The target was a DUF192 domain-containing protein from Rhodospirillales, possibly a single domain of it: MKLFAYSLAASLLAGSMALAQPATDDPTGPQPKLPTQPLQIKTAAGKVFNFTVEIPKTQQQQDTGEMFRTDIPADSGMLFIWPQPQSTAMWMKNCPVPEDMVFIGADGKIVSIAEMTVPYSLKPIAPPAPVKAVLELQGGLTAKDDISVGDQVIAKPFPGS

The starting design was a minibinder of 91 residues: MKEFTQEELKQIVKDILKAMKEFVKEGKSRLDLLQYAYEKNEGRVNIQQHDESGAVILGTDDGSSYEFTPEEVAEFNRLKAELRKFKPTNQ

Here is the predicted structure of the unmutated complex.
Amino acid sequence: MKLFAYSLAASLLAGSMALAQPATDDPTGPQPKLPTQPLQIKTAAGKVFNFTVEIPKTQQQQDTGEMFRTDIPADSGMLFIWPQPQSTAMWMKNCPVPEDMVFIGADGKIVSIAEMTVPYSLKPIAPPAPVKAVLELQGGLTAKDDISVGDQVIAKPFPGS
Amino acid sequence: MKEFTQEELKQIVKDILKAMKEFVKEGKSRLDLLQYAYEKNEGRVNIQQHDESGAVILGTDDGSSYEFTPEEVAEFNRLKAELRKFKPTNQ
Repeated sequence: MKLFAYSLAASLLAGSMALAQPATDDPTGPQPKLPTQPLQIKTAAGKVFNFTVEIPKTQQQQDTGEMFRTDIPADSGMLFIWPQPQSTAMWMKNCPVPEDMVFIGADGKIVSIAEMTVPYSLKPIAPPAPVKAVLELQGGLTAKDDISVGDQVIAKPFPGS
Repeated sequence: MKEFTQEELKQIVKDILKAMKEFVKEGKSRLDLLQYAYEKNEGRVNIQQHDESGAVILGTDDGSSYEFTPEEVAEFNRLKAELRKFKPTNQ
């Protein structure tokens, strides 16, 4: 289960969620392919990379994320989007392969990258400030393509997309 | 599973920076370095970098972490810029 926001403020948010939360079971296998949208990353060097990214929309889809998936193609990914920037954290629970986690501000700029995240780790991975979105890519891809903090994401819902 | 001590994490960071220097000399890429570091550390560590603060953090599978010192960040960024000039060996 990928943890969002409430693990970093865990005791208070967990209490609130427990009172009103619909039942979400721990996933036992990968979720079906979700609807996708295009996404581009433009690097400071001016190079443009194209992705087709899955968009989890329900809380269960976000909690499952890429759990149990053993193949993340280089031109694919998963984009977690919130209506407003928020505190968030990701983890690698039930994720068998490394990922690059790209944290994206409201203006579409990349504010943090966690490279080659550790499979199965329950350690929350968080950006230094609230973010609008998190993009999960194939592990090592950001290094391969020289995608860095400060680069521009071009996709819904960011300005200029 | 073995938990990392802070001294072990500090040594891992020193070893990564040393490997980056060697890879620059050999013309190896940043991806080659990440793959090397992943294998050497049994897939148990990773690196996160932040834009605004410039912080670089070694993360682990056991919940521990090590934030690079300012000197280590400066060296990491310098070597990263050199490594990005090279293509991965196994494209």

The site centered on a target strand running through V111 to T117. The binder's first strand lay alongside it, pairing backbone to backbone with target I113 and E115, and the following loop extended the pairing to target V111. The binder's second helix covered target P98, M116, G140, A143 and K144, while its third reached target D146. All structures and binding outcomes described here were computed from modeled complexes, and none was measured.

The first design carried the binder mutations R30→K and R44→N. R30, in the second helix, formed a salt bridge with target E115 and rested against target A143, while the loop residue R44 only grazed target V118. Swapping in the pair was predicted to leave a far weaker binder. Both new residues kept the old contacts, although binder L34 lost touch with target E115. That small difference did not explain so large a loss, and the starting design remained the running best.

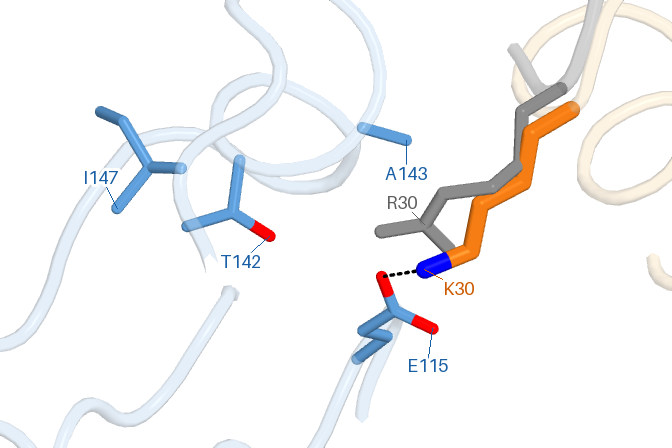
R30→K is shown with the old side chain in gray, the new one in orange, and target E115, T142, A143 and I147 in blue. The close-ups each come from a single predicted structure, whose polar contacts are dashed; some don't hold up in repeat predictions, and the text doesn't count them.

The next mutation, Q49→N, shortened a first-strand residue whose backbone hydrogen-bonded to target S112 and I113. With it introduced, the computed verdict for binding was severe impairment, and it was dropped. N49 retained the same bonds, so the contacts offered no explanation. Asparagine generally suits strands less well than glutamine does, which may have mattered.

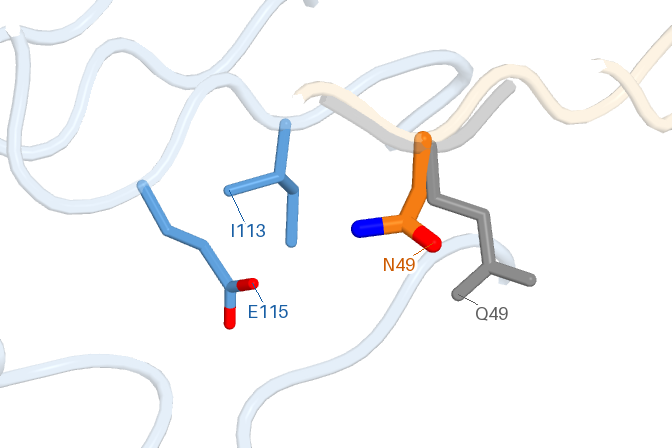
Q49→N is shown beside target I113 and E115.

Y38→E, H50→S and D61→Q were tried together. In the binder's second helix, Y38 lay against target P98 and M116. H50, in the first strand, hydrogen-bonded to target S112 and touched target P128, and the loop residue D61 met target V118. In the model, the combination appeared to compromise binding badly, and it was discarded. The binder could not be placed reliably, leaving its new contacts unknown. A charge facing nonpolar proline and methionine was one plausible cause.

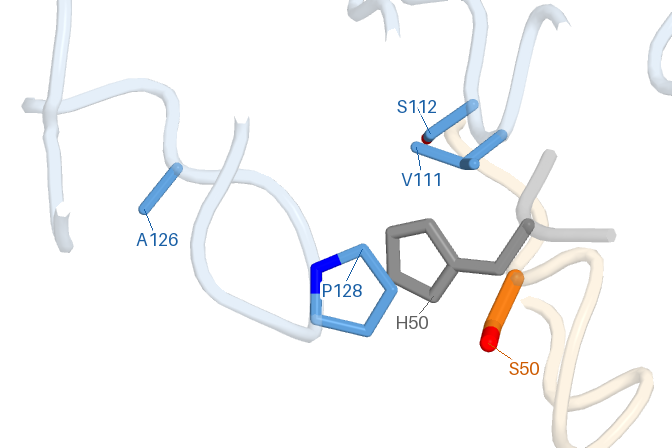
H50→S is shown with target V111, S112, A126 and P128.

Q48→M replaced a first-strand glutamine that hydrogen-bonded to target S112 and the backbone of target A126, and leaned on target I113 and A114. The swap was expected to weaken binding and was not kept. Methionine found nonpolar partners in target F103, A114 and I125, but the glutamine's hydrogen bonds vanished. So did the bond from binder Q49 to target S112 and the contact of binder L34 with target E115. The new packing apparently did not repay these losses.

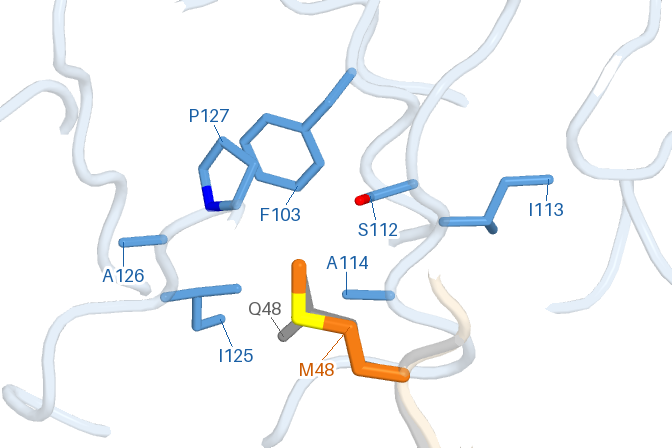
Q48→M is shown among target F103, S112, A114, I125 and A126.

D51→Y altered the loop after the first strand, where aspartate paired its backbone with target V111 and touched both that residue and target V149. The predicted verdict was improvement, and this design became the running best. Y51 preserved those interactions and also reached target K109 and G150. An aromatic ring probably covered this valine-rich patch better than a short, charged side chain could.

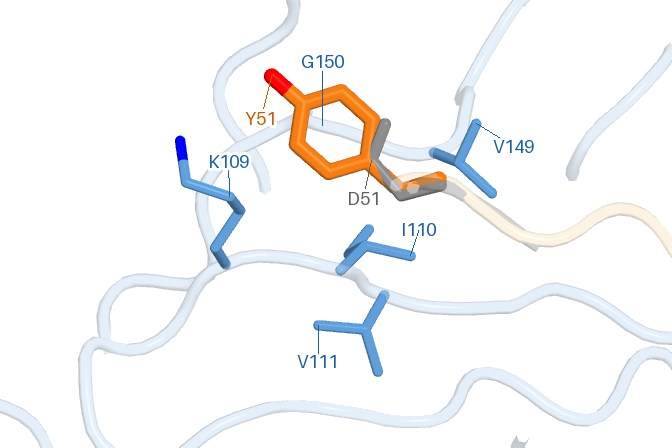
D51→Y is shown against target K109, I110, V111, V149 and G150.

On that background, Y51→F removed the hydroxyl from the ring lying against target K109, V111, V149 and G150. By the calculation, the mutation appeared to be about neutral, so tyrosine stayed. Phenylalanine made the same contacts and backbone pairing, suggesting that the hydroxyl contributed little.

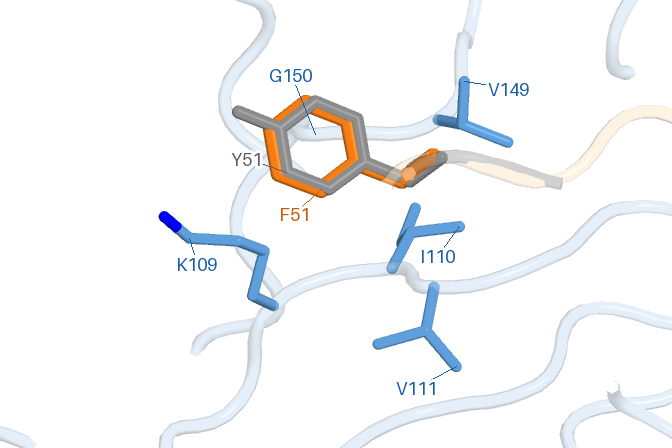
Y51→F is shown against target K109, V111, V149 and G150.

L34→I moved the branch point of a second-helix side chain that touched target M116 and A143. Swapping in isoleucine was predicted to leave about as good a binder, and leucine was retained. I34 held on to target M116 but no longer reached target A143, so the latter contact seemed dispensable at this position.

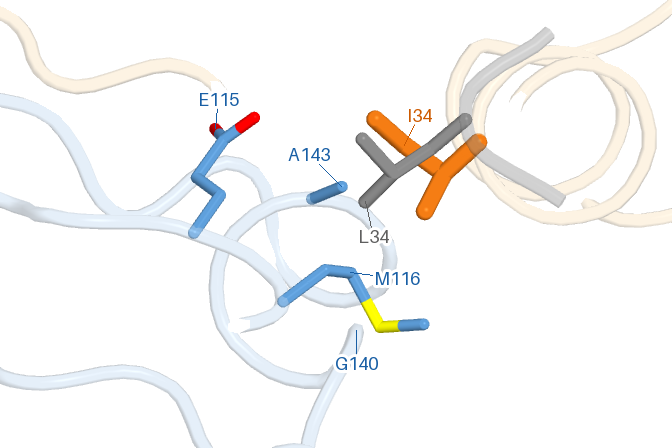
L34→I is shown near target E115, M116, G140 and A143.

N46→L changed a first-strand residue that hydrogen-bonded to the backbone of target E115 and sat against target T117. With leucine introduced, the computed verdict was essentially no change, and the running best kept asparagine. L46 gave up the hydrogen bond, stayed on target T117 and gained target I125. Here, added nonpolar contact may have roughly balanced the lost polar one.

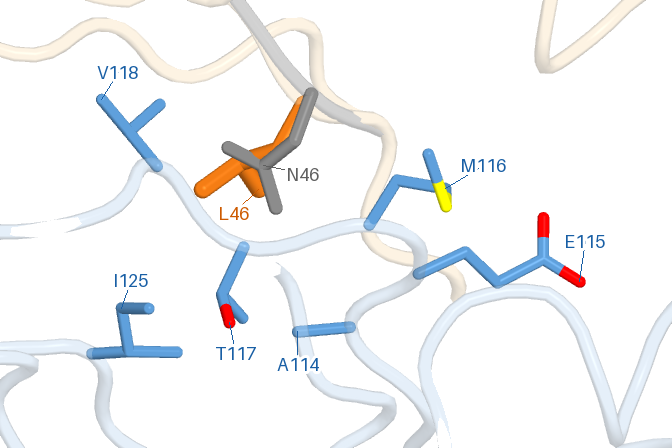
N46→L is shown with target A114, E115, T117 and I125.

Another design combined Y38→F, T60→S and R84→Q. Binder Y38 now rested on target P98, M116 and P119, and T60, in the second strand, skimmed target S121 and K123. R84, in the third helix, formed a salt bridge with target D146. In the model, these mutations appeared to boost binding, and all three joined Y51 in the running best. F38 kept the tyrosine's partners, and S60 only brushed target K123. Q84 exchanged the salt bridge for hydrogen bonds to target D146 and the backbone of target A143. Either those bonds or a less polar ring could have helped, but no mutation was tested alone.

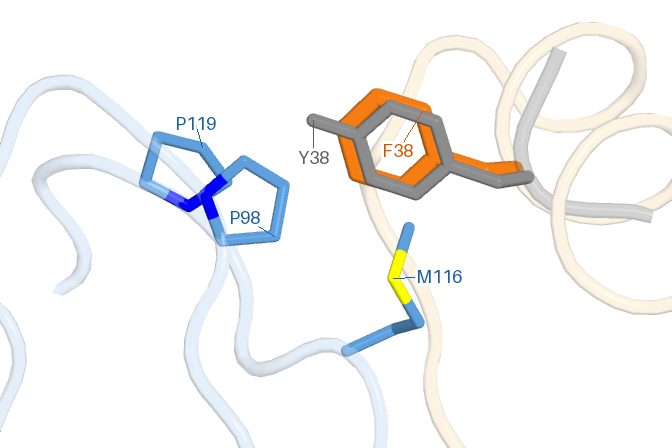
Y38→F is shown beside target P98, M116 and P119.

R30→G, Q49→K and G63→Y came next. Binder R30 still engaged target E115 and A143, the backbone of binder Q49 bonded to target S112 and I113, and G63, in the third strand, scarcely reached target K123. Swapping in this set was predicted to give a much weaker binder, so it was set aside. No dependable arrangement of the complex emerged. Glycine may have loosened the helix while removing its side-chain contact with target E115, though the other mutations could also have been responsible.

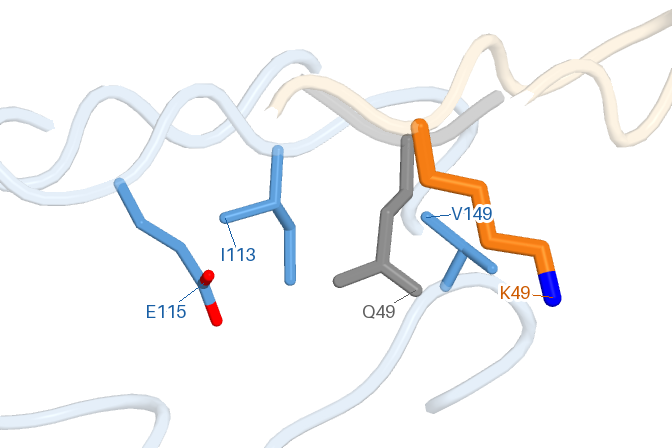
Q49→K is shown near target I113, E115 and V149, with the variant laid onto the earlier design's pose.

The following design made R30→S, I47→R and Y51→V. Binder R30 and I47 both held target E115, the former by its salt bridge and the latter by strand pairing, while binder Y51 covered the patch around target V111 and V149. The computed verdict was severe impairment, and the running best stood. The binder's position was too uncertain to assign contacts. Smaller side chains at binder positions 30 and 51 plausibly surrendered useful packing.

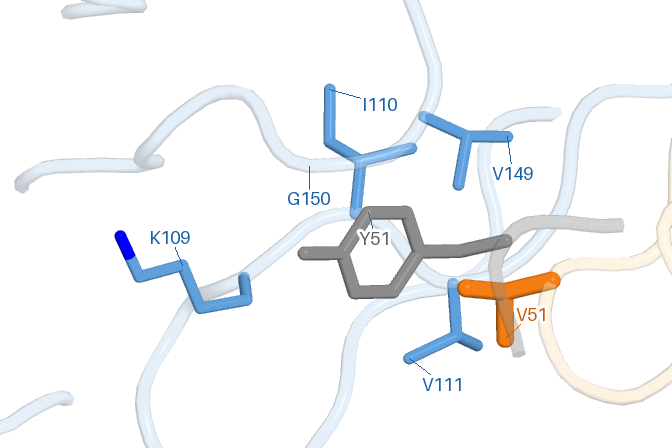
Y51→V is shown with target K109, V111, V149 and G150.

I47→K, Y51→W and D61→Q changed binder residues that met, respectively, the backbone of target E115, the patch around target V111, and target V118. By the calculation, the trio appeared to compromise binding greatly, and it was not carried forward. Yet all those contacts survived, and K47 even added a salt bridge to target E115, so the contacts did not account for the result. Losing isoleucine, which favors strands, was one possible cause.

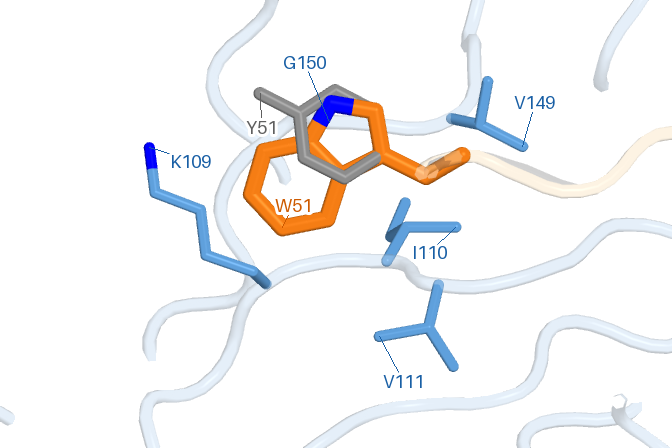
Y51→W is shown against target K109, V111, V149 and G150.

F38→M, Q48→G and Y51→I were then combined. Binder F38 lay on target P98, M116 and P119, binder Q48 hydrogen-bonded to target S112 and A126, and binder Y51 covered target V111 and V149. The swap was expected to leave a far weaker binder and was rejected. The model yielded no trustworthy placement. Removing both rings and putting a flexible glycine into the pairing strand could each have contributed.

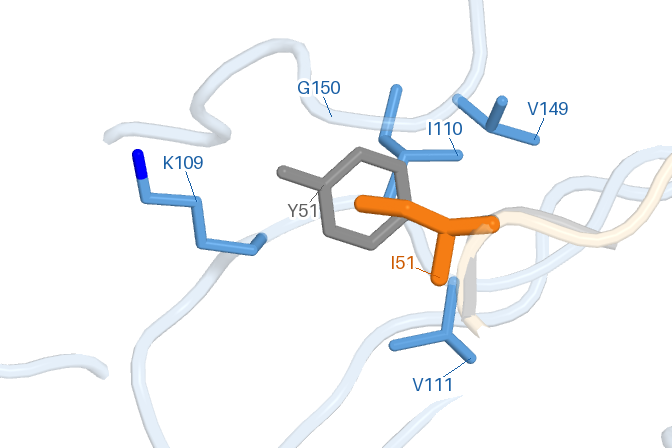
Y51→I is shown beside target K109, V111, V149 and G150.

R30→Y and N46→F put aromatic rings in place of polar side chains. Binder R30 had its salt bridge to target E115 and contact with target A143, while binder N46 bonded to the backbone of target E115 and touched target T117. With both introduced, the predicted verdict was improvement, giving a new running best. Y30 hydrogen-bonded to target E115 and lay against it and target A143, and F46 spread across target A114, T117 and I125. Nearby, binder L31 gained target A143, binder L34 traded that residue for target E115, and binder Q49 formed a hydrogen bond to target E115. Broader packing probably outweighed the lost salt bridge and backbone bond, although neither mutation could be credited alone.

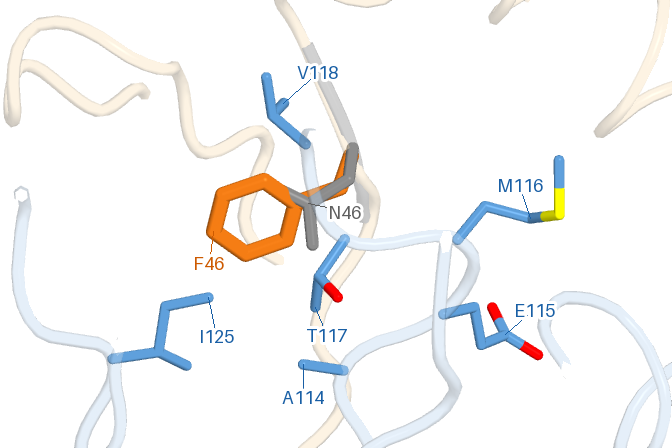
N46→F is shown with target A114, E115, T117 and I125.

A further design carried L34→N, I47→F and Q91→W. Binder L34 touched target E115 and M116, binder I47 paired with the backbone of target E115, and the binder's terminal Q91 had no lasting partner. In the model, these mutations appeared to compromise binding severely, and they were dropped. The binder shifted position, and none of the new residues held a consistent contact with the target. A polar residue in the helix's packing face, or a bulkier one in the strand, may have unsettled the interface.

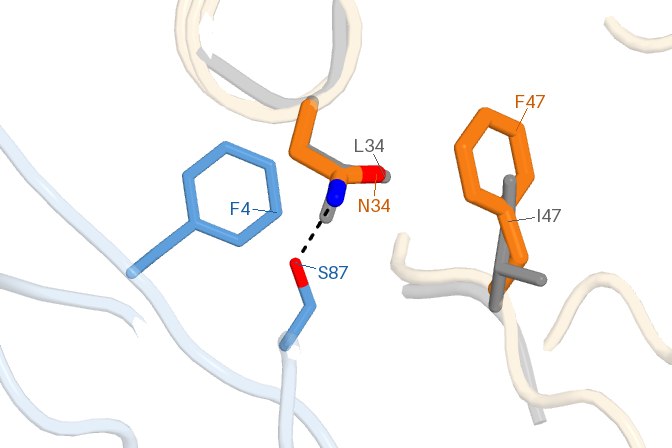
L34→N and I47→F are shown with target F4 and S87, with the old binder laid onto the new pose.

The best design overall carried R30→Y, Y38→F, N46→F, D51→Y, T60→S and R84→Q. Its interface was modeled with confidence, and it was predicted to bind far better than the start: MKEFTQEELKQIVKDILKAMKEFVKEGKSYLDLLQYAFEKNEGRVFIQQHYESGAVILGSDDGSSYEFTPEEVAEFNRLKAELQKFKPTNQ

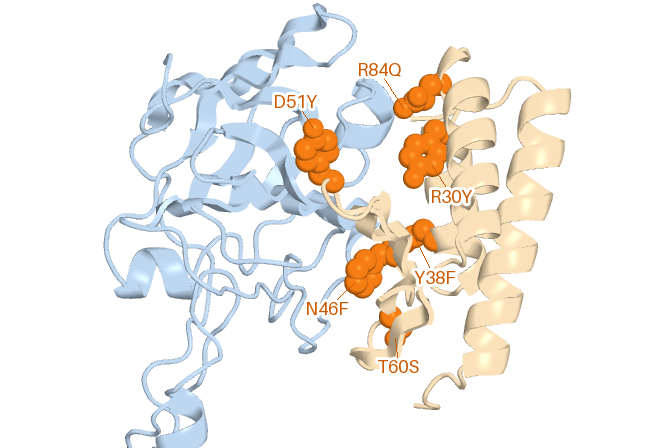
The whole final complex is shown with the target in pale blue, the binder in pale orange, and side chains that differ from the start as orange spheres.

Against this target, the predictions favored a binder whose positions 47, 49 and 51 paired backbone to backbone with target E115, I113 and V111. Glutamine was preferred to methionine at binder position 48, where it hydrogen-bonded to target S112 and A126, and to asparagine at 49. The clearest single gain came from a ring at binder position 51, over target V111 and V149, with tyrosine and phenylalanine serving about equally.

Around that strand, the predictions favored leucine or isoleucine at binder position 34, against target M116. On evidence from combined mutations only, they also favored binder Y30 at target E115, F38 at target P98 and P119, F46 at target T117 and I125, and Q84 at target D146. They disfavored combinations that replaced binder I47, put glycine at binder position 30 or 48, or brought polar or charged side chains such as N34 and E38 to the nonpolar surface around target M116.